The binder covers a largely nonpolar surface of a DUF7344 domain-containing protein from Halopiger, formed mainly by the target's N-terminal helix and a helix and loop near its C-terminus. Every structure and outcome here is computed, with none measured at the bench.

Target sequence: MNTAEALTLLADTDRRRAVAALLETETTTIDALSERLADARRQDDAGVESDADRFERTKIGLIHDHLPRLADHGVLEYDARNGDVVLEDASDLEPYLAVDETTVSIAPQNE

Starting binder: NEIIDELEEVLDFLEEKFEEAKSSISAKDRKEIKKALDKQKKAIQDAIKKIKHHHHDDDDDDDEKILEDLAKGAIQFIILLEAARKKYAKKKSQ

Structure prediction before any mutation:
């Protein structure tokens, strides 16, 4: 895929994190992936949302948006019946997954 | 040139994402993010000019690294936008 398509896929925090997780494990389940992404969100939000609500919201986003979109670009395959998720090809995305979300800020510039 | 075409698509991507998000960001944060957008766009435009002045095949590896580095900057910009949208959405729900 070209650079602009890669950027579009990685424009969502959960999609970036899902691809990064699959590069480590290559095979996972929708539930395991949802839990891992929800745990990452908990660290971002400092416990504002309950664990169960965070998991459910994360899983809904994966099933209805992120997994279909990643599958359409050949990045992964998933099986809705048994919940398996399998990495196919993330080589075009890998250069952009090292960008650290915690180092990006809106800085005042008046000095 | 394929790298120039991809850089022009990165410019369009940045503008599109800013336009999509700006009504969901505070006026203060929009001003700061617009400055970041303009800085990133200028860097891409300067890179396009530099690549257009290259005439030899040995520059292609350098041009691909320029594209990759600027695309990483675009991801950083998107992360900035997402943080500002979350901040604004939190204020509206209160």
């Amino acid at each position: 895929m070209n650079t602009a398509e890669a950027l579009t896929l990685l424009a969502d925090t959960d999609r970036r994190r899902a691809v990064a997780a699959l590069l480590e494990t290559e095979t996972t389940t929708i539930d395991a992936l949802s839990e891992r992404l929800a745990d990452a969100r908990r660290q971002d939000d400092a416990g504002v949302e309950s664990d169960a609500d965070r998991f459910e919201r994360t899983k809904i986003g994966l099933i209805h948006d992120h997994l279909p979109r990643l599958a359409d670009h050949g990045v992964l395959e998933y099986d809705a019946r048994n919940g398996d998720v399998v990495l196919e090809d993330a080589s075009d995305l890998e250069p952009y997954l090292a960008v650290d979300e915690t180092t990006v800020s809106i800085a005042p510039q008046n000095e | 040139n394929e790298i120039i075409d991809e850089l022009e698509e990165v410019l369009d991507f940045l503008e599109e994402k800013f336009e999509e998000a700006k009504s969901s960001i505070s006026a203060k944060d929009r001003k700061e993010i617009k400055k970041a957008l303009d800085k990133q766009k200028k860097a891409i435009q300067d890179a396009i000019k530099k690549i257009k002045h290259h005439h030899h095949d040995d520059d292609d590896d350098d041009d691909e690294k320029i594209l990759e580095d600027l695309a990483k900057g675009a991801i950083q910009f998107i992360i900035l936008l997402e943080a500002a949208r979350k901040k604004y959405a939190k204020k509206k729900s209160q």

The binder has three helices. Helix 1 lies along the target's N-terminal helix, while helix 3 reaches both ends of the target chain. Each variant is compared with its parent, the best design so far.

## Variant 1

F13Y with I79Q comes out far behind in the prediction, with no reliable pose. In the parent, F13 of helix 1 rests on target L7 and A11, and I79 of helix 3 on target V99, E101 and V104. Both changes put polar groups into mostly nonpolar contacts, so either could be responsible.

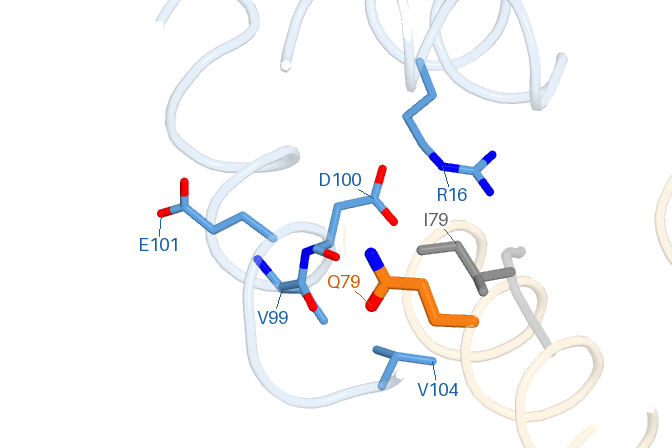
I79Q near target V99, E101 and V104, with the old side chain gray, the new orange and target residues blue. Throughout, dashed lines are the polar contacts of just the one model drawn; the text follows the consensus of the predictions, so the two can differ.

## Variant 2

I79L and E82Y are predicted to diminish binding sharply. No convincing complex forms. Leucine keeps position 79 hydrophobic but branches differently, while tyrosine replaces the helix 3 carboxylate that hydrogen-bonds to target T13. Shape, charge or both may matter.

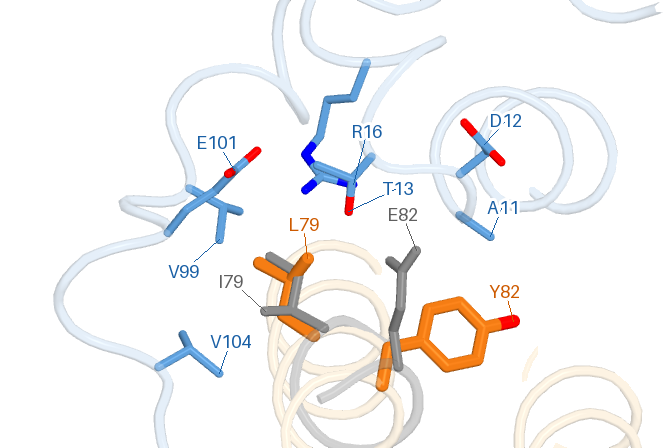
I79L and E82Y near target T13, R16, V99 and V104.

## Variant 3

With I75A and E82V, predicted binding is much weaker and the pose uncertain. The parent's I75, on helix 3, bridges target L7, Y96 and V99. Alanine probably leaves a hollow there, and valine's side chain cannot hydrogen-bond to target T13.

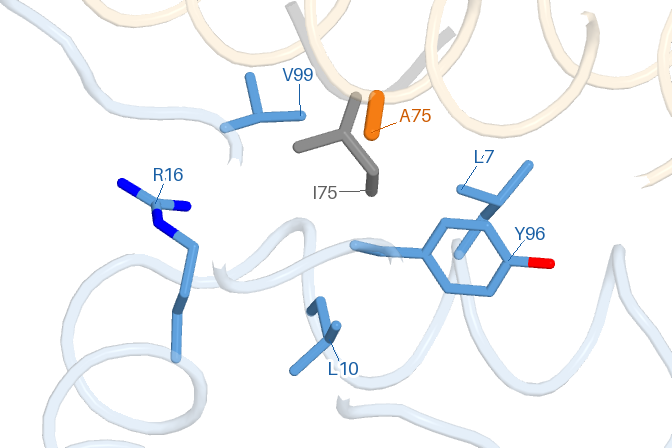
I75A among target L7, Y96 and V99.

## Variant 4

The calculation strongly disfavors E82R with A84L, which yields no dependable pose. A84, on helix 3, has no steady target contact to lose. I suspect the charge reversal at 82, near target R16, though the pair cannot prove it.

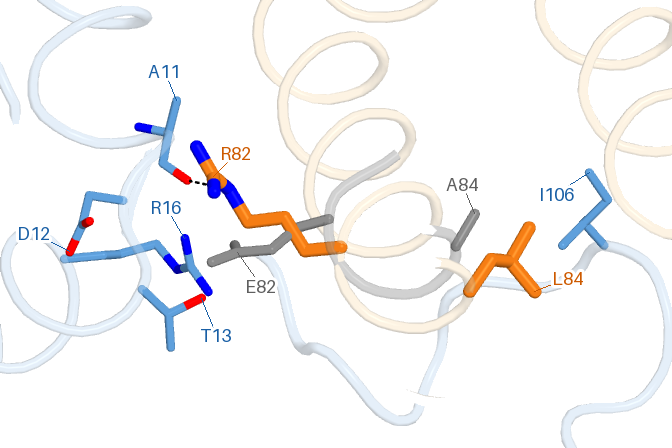
E82R and A84L near target T13, R16 and I106.

## Variant 5

L80E plus E82Q is expected to reduce affinity greatly, and the binder's placement becomes unclear. Glutamate puts a charge where L80 of helix 3 meets target I106. Glutamine at 82 can still hydrogen-bond but lacks the negative charge. Either could be costly.

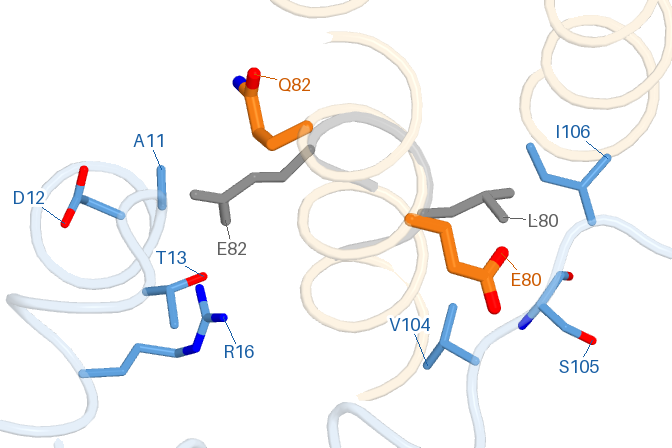
L80E and E82Q near target T13, R16 and I106, with the variant laid onto the parent's pose.

## Variant 6

E6Q, E32K, A71V and E82D come out level with the parent in the prediction, so it stays. On helix 1, Q6 loses the hydrogen bond to target T3's side chain but bonds to the backbone of T3 and A4. On helix 3, V71 trades target L7 for T3 while keeping Y96, and I75 also loses L7. Position 32, on helix 2, stays clear of the target. D82 retains the bond to target T13, suggesting a shorter acid can serve.

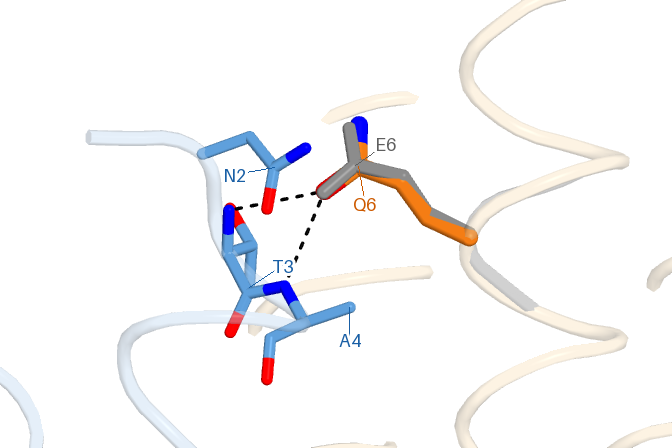
E6Q near target N2, T3 and A4, with the parent laid onto the new pose.

## Variant 7

E32K with L80Q leaves predicted binding about the same and is not kept. K32 makes no steady contact, Q80 lets go of target I106, and the binder's I79 shifts from target E101 to D100. The leucine's contact therefore looks dispensable.

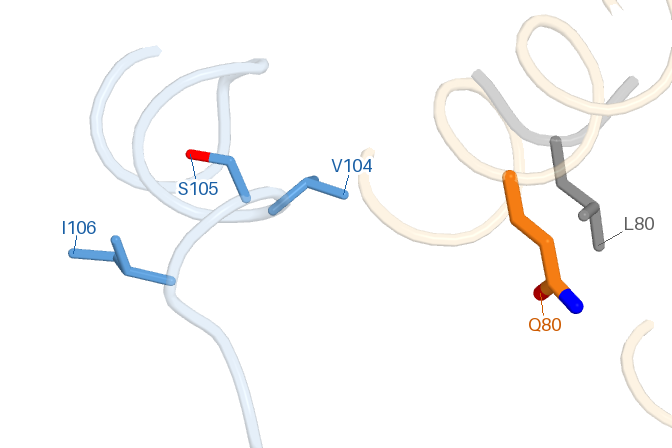
L80Q near target V104, S105 and I106.

## Variant 8

F13E and E32Y are heavily disfavored by the calculation, which finds no settled pose. Position 32 lies outside the interface and tolerates lysine. The likelier cause is replacing the ring on target L7 and A11 with a charge.

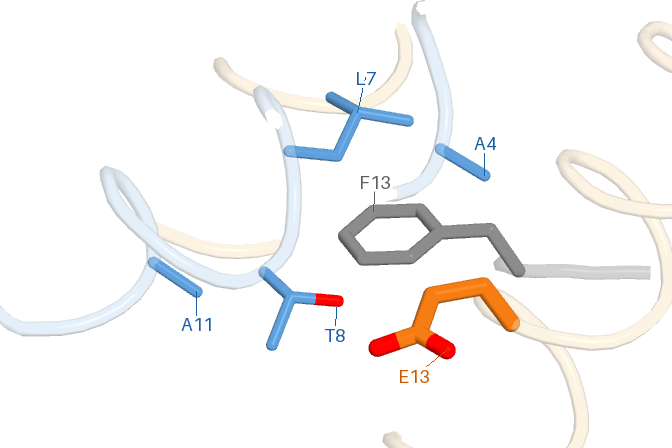
F13E near target L7, T8 and A11.

## Variant 9

K17Q with K50F is predicted to boost binding and becomes the parent. Position 17, on helix 1, only grazes target A11 before and after, and position 50, on helix 2, has no steady target contact. The contacts do not explain the gain.

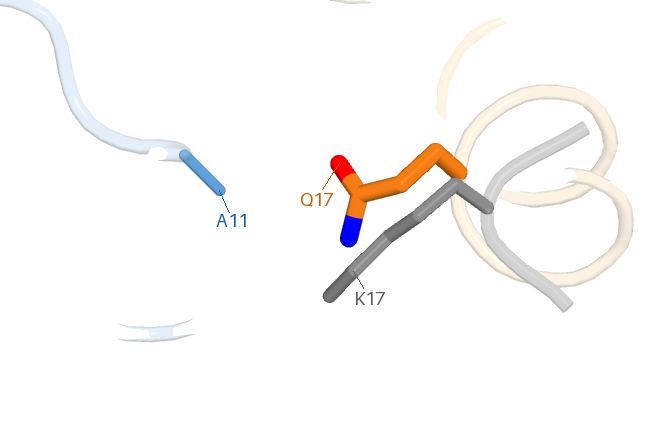
K17Q beside target A11.

## Variant 10

For I75W with Q76V, predicted binding is far weaker. Tryptophan keeps the isoleucine's partners, adds target L10, A11 and R16, and hydrogen-bonds to the backbone of target Y96. But neighboring V76 loses target V104 and only brushes V99, while binder E68, A71 and K72 lose target P95, L7 and Y96, respectively. The bulky ring may be levering helix 3 away.

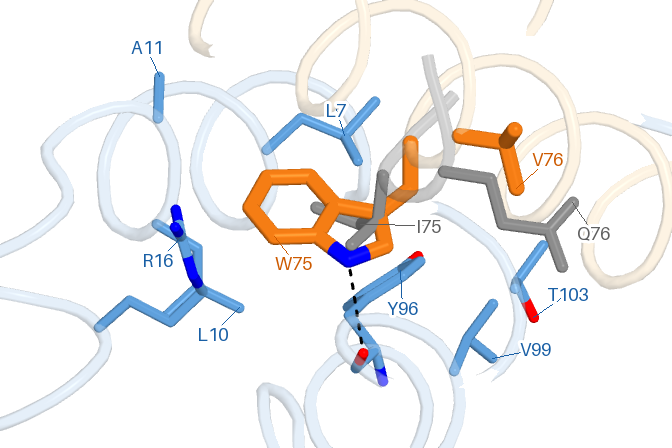
I75W and Q76V near target L7, L10, R16, Y96 and V99.

## Variant 11

Q76M and A83V are expected to leave affinity essentially unchanged, and the parent stands. M76 keeps target V99 but loses V104, while V83, further along helix 3, gains target I106. The loss and gain may cancel.

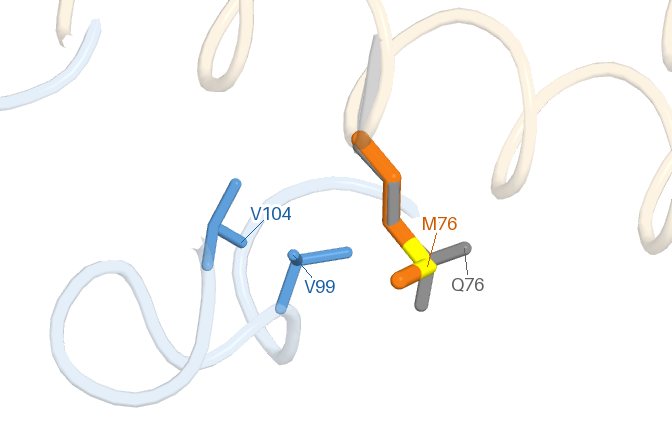
Q76M near target V99 and V104.

## Variant 12

The calculation shows no real preference for A83K with A84F, so neither is retained. Neither new side chain steadily touches the target. Binder D29 and L80 lose target I106, and Q76 loses target V104, again suggesting that this edge contributes little.

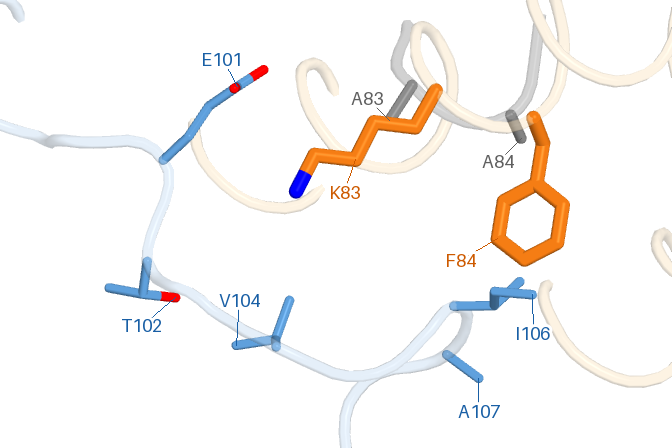
A83K and A84F near target V104, I106 and A107.

## Variant 13

F13N, Q17R, D29I and K72W together fall far behind in the prediction. No credible pose remains. Asparagine removes the ring from target L7 and A11, and tryptophan may crowd the spot where K72 of helix 3 lies across target P95, Y96 and V99. The changes at 17, beside target A11, and 29, on helix 2 against target I106, further blur the cause.

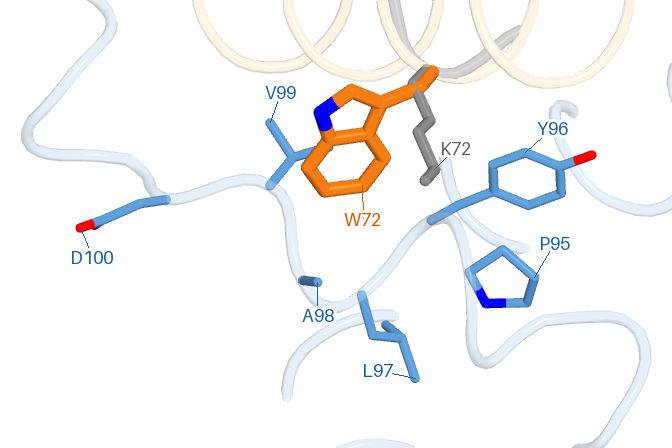
K72W near target P95, Y96 and V99, with the variant laid onto the parent's pose.

## Variant 14

K86I with S93H is expected to enhance affinity, and both are carried forward. Late in helix 3, K86 forms a salt bridge with target D44 but sits near the positive target R17. Isoleucine still leans on D44, and relief of that repulsion may outweigh the lost bridge. Binder E82 gains a salt bridge to target R41, and K90 now touches target D44. H93, like the serine, makes no steady contact.

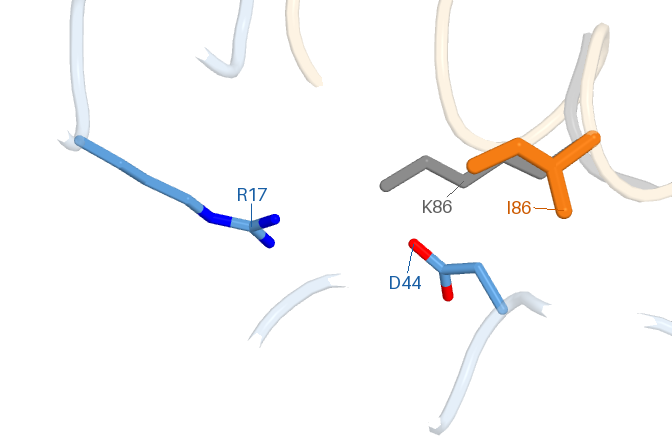
K86I near target R17 and D44.

## Variant 15

E6H and Q76A are predicted to diminish binding. H6 touches target N2 but loses the glutamate's hydrogen bonds to target T3, while A76 trades target V99 for V104. Binder K90 also leaves target D44. The lost bonds plausibly matter, and new contacts from I79 and H93 to target D100 and A46 apparently do not compensate.

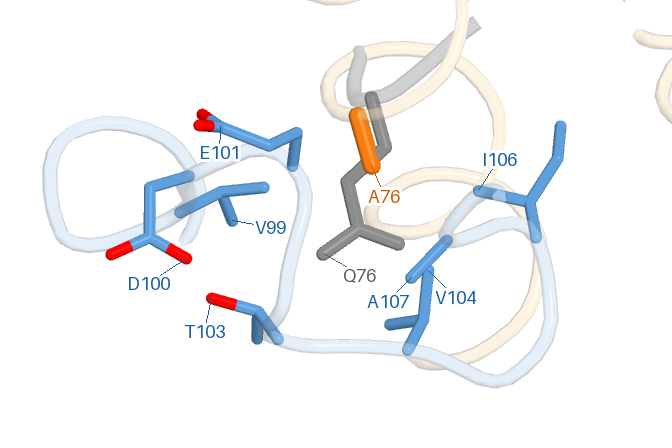
Q76A near target V99 and V104.

## Variant 16

G73W with I86T comes out behind in the prediction. On helix 3, W73 just skims target Q109, where glycine had no steady contact. T86 leaves target D44 and only grazes D45. Binder E82 loses target R41 and K90 loses D44, so the smaller, polar threonine may hold this end less well.

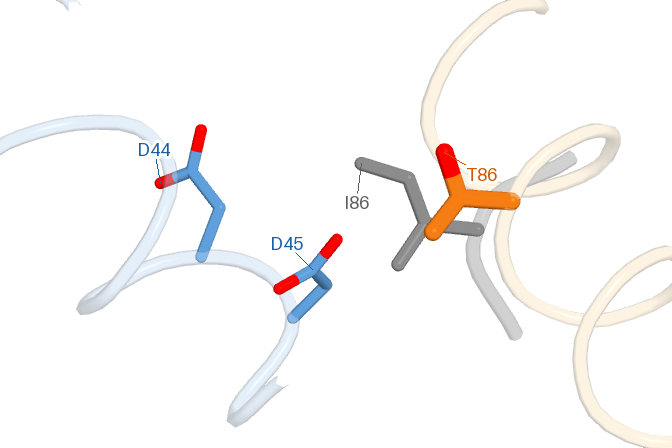
I86T near target D44 and D45.

## Variant 17

With E9M and A71L, predicted binding is drastically weaker, without a trustworthy pose. Methionine removes the hydrogen bond from E9, on helix 1, to target N2. Leucine may also be too large for alanine's place against target L7 and Y96, although valine is tolerated.

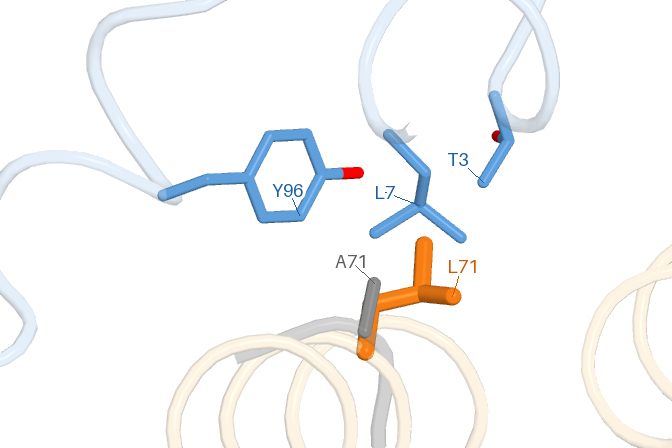
A71L near target T3, L7 and Y96.

## Variant 18

K31A, A71G, I75M and E82D are favored by the calculation and become the new parent. M75 keeps target L7, Y96 and V99 and extends to L10 and R16, perhaps because a flexible chain fits where a rigid ring cannot. G71 only brushes the target, possibly making room. D82 exchanges the salt bridge with target R41 for one with R16 and hydrogen-bonds to target T13. Position 31, on helix 2, stays outside the interface. No single change can take the credit.

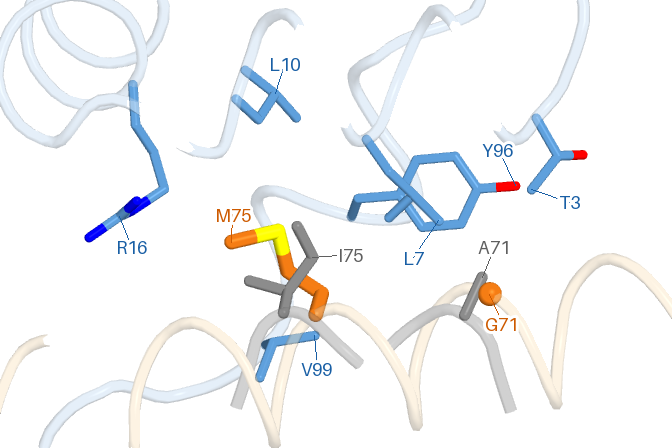
I75M and A71G near target L7, L10, R16, Y96 and V99.

## The resulting design

Variant 18 is the best overall, with a confidently modelled interface, and comes out far ahead of the start in the prediction. It carries K17Q, K31A, K50F, A71G, I75M, E82D, K86I and S93H.

Final binder: NEIIDELEEVLDFLEEQFEEAKSSISAKDRAEIKKALDKQKKAIQDAIKFIKHHHHDDDDDDDEKILEDLGKGAMQFIILLDAARIKYAKKKHQ

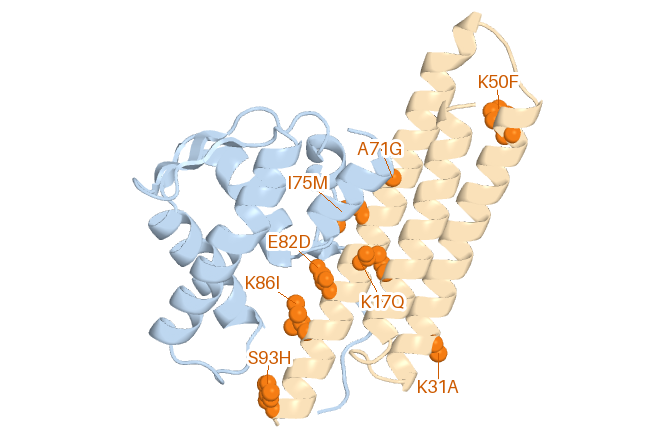
The final complex, with the target pale blue, the binder pale orange and side chains that differ from the start as orange spheres.

Because changes always came in groups, each preference is an inference. The predictions favor a fitted hydrophobic core: phenylalanine at binder position 13 on target L7 and A11, methionine or isoleucine at 75 between target L7, Y96 and V99, isoleucine at 79 on target V99 and V104, and a small residue at 71.

Around that core, they favor an acid at 82 facing target T13 and R16, hydrogen bonds from 6 and 9 to the target's N-terminus, and isoleucine at 86 against target D44. Positions 80, 83 and 84, near target I106, look more forgiving. The calculations argue against polar replacements at 13 or 79, alanine or tryptophan at 75, leucine at 71, and loss of the negative charge at 82.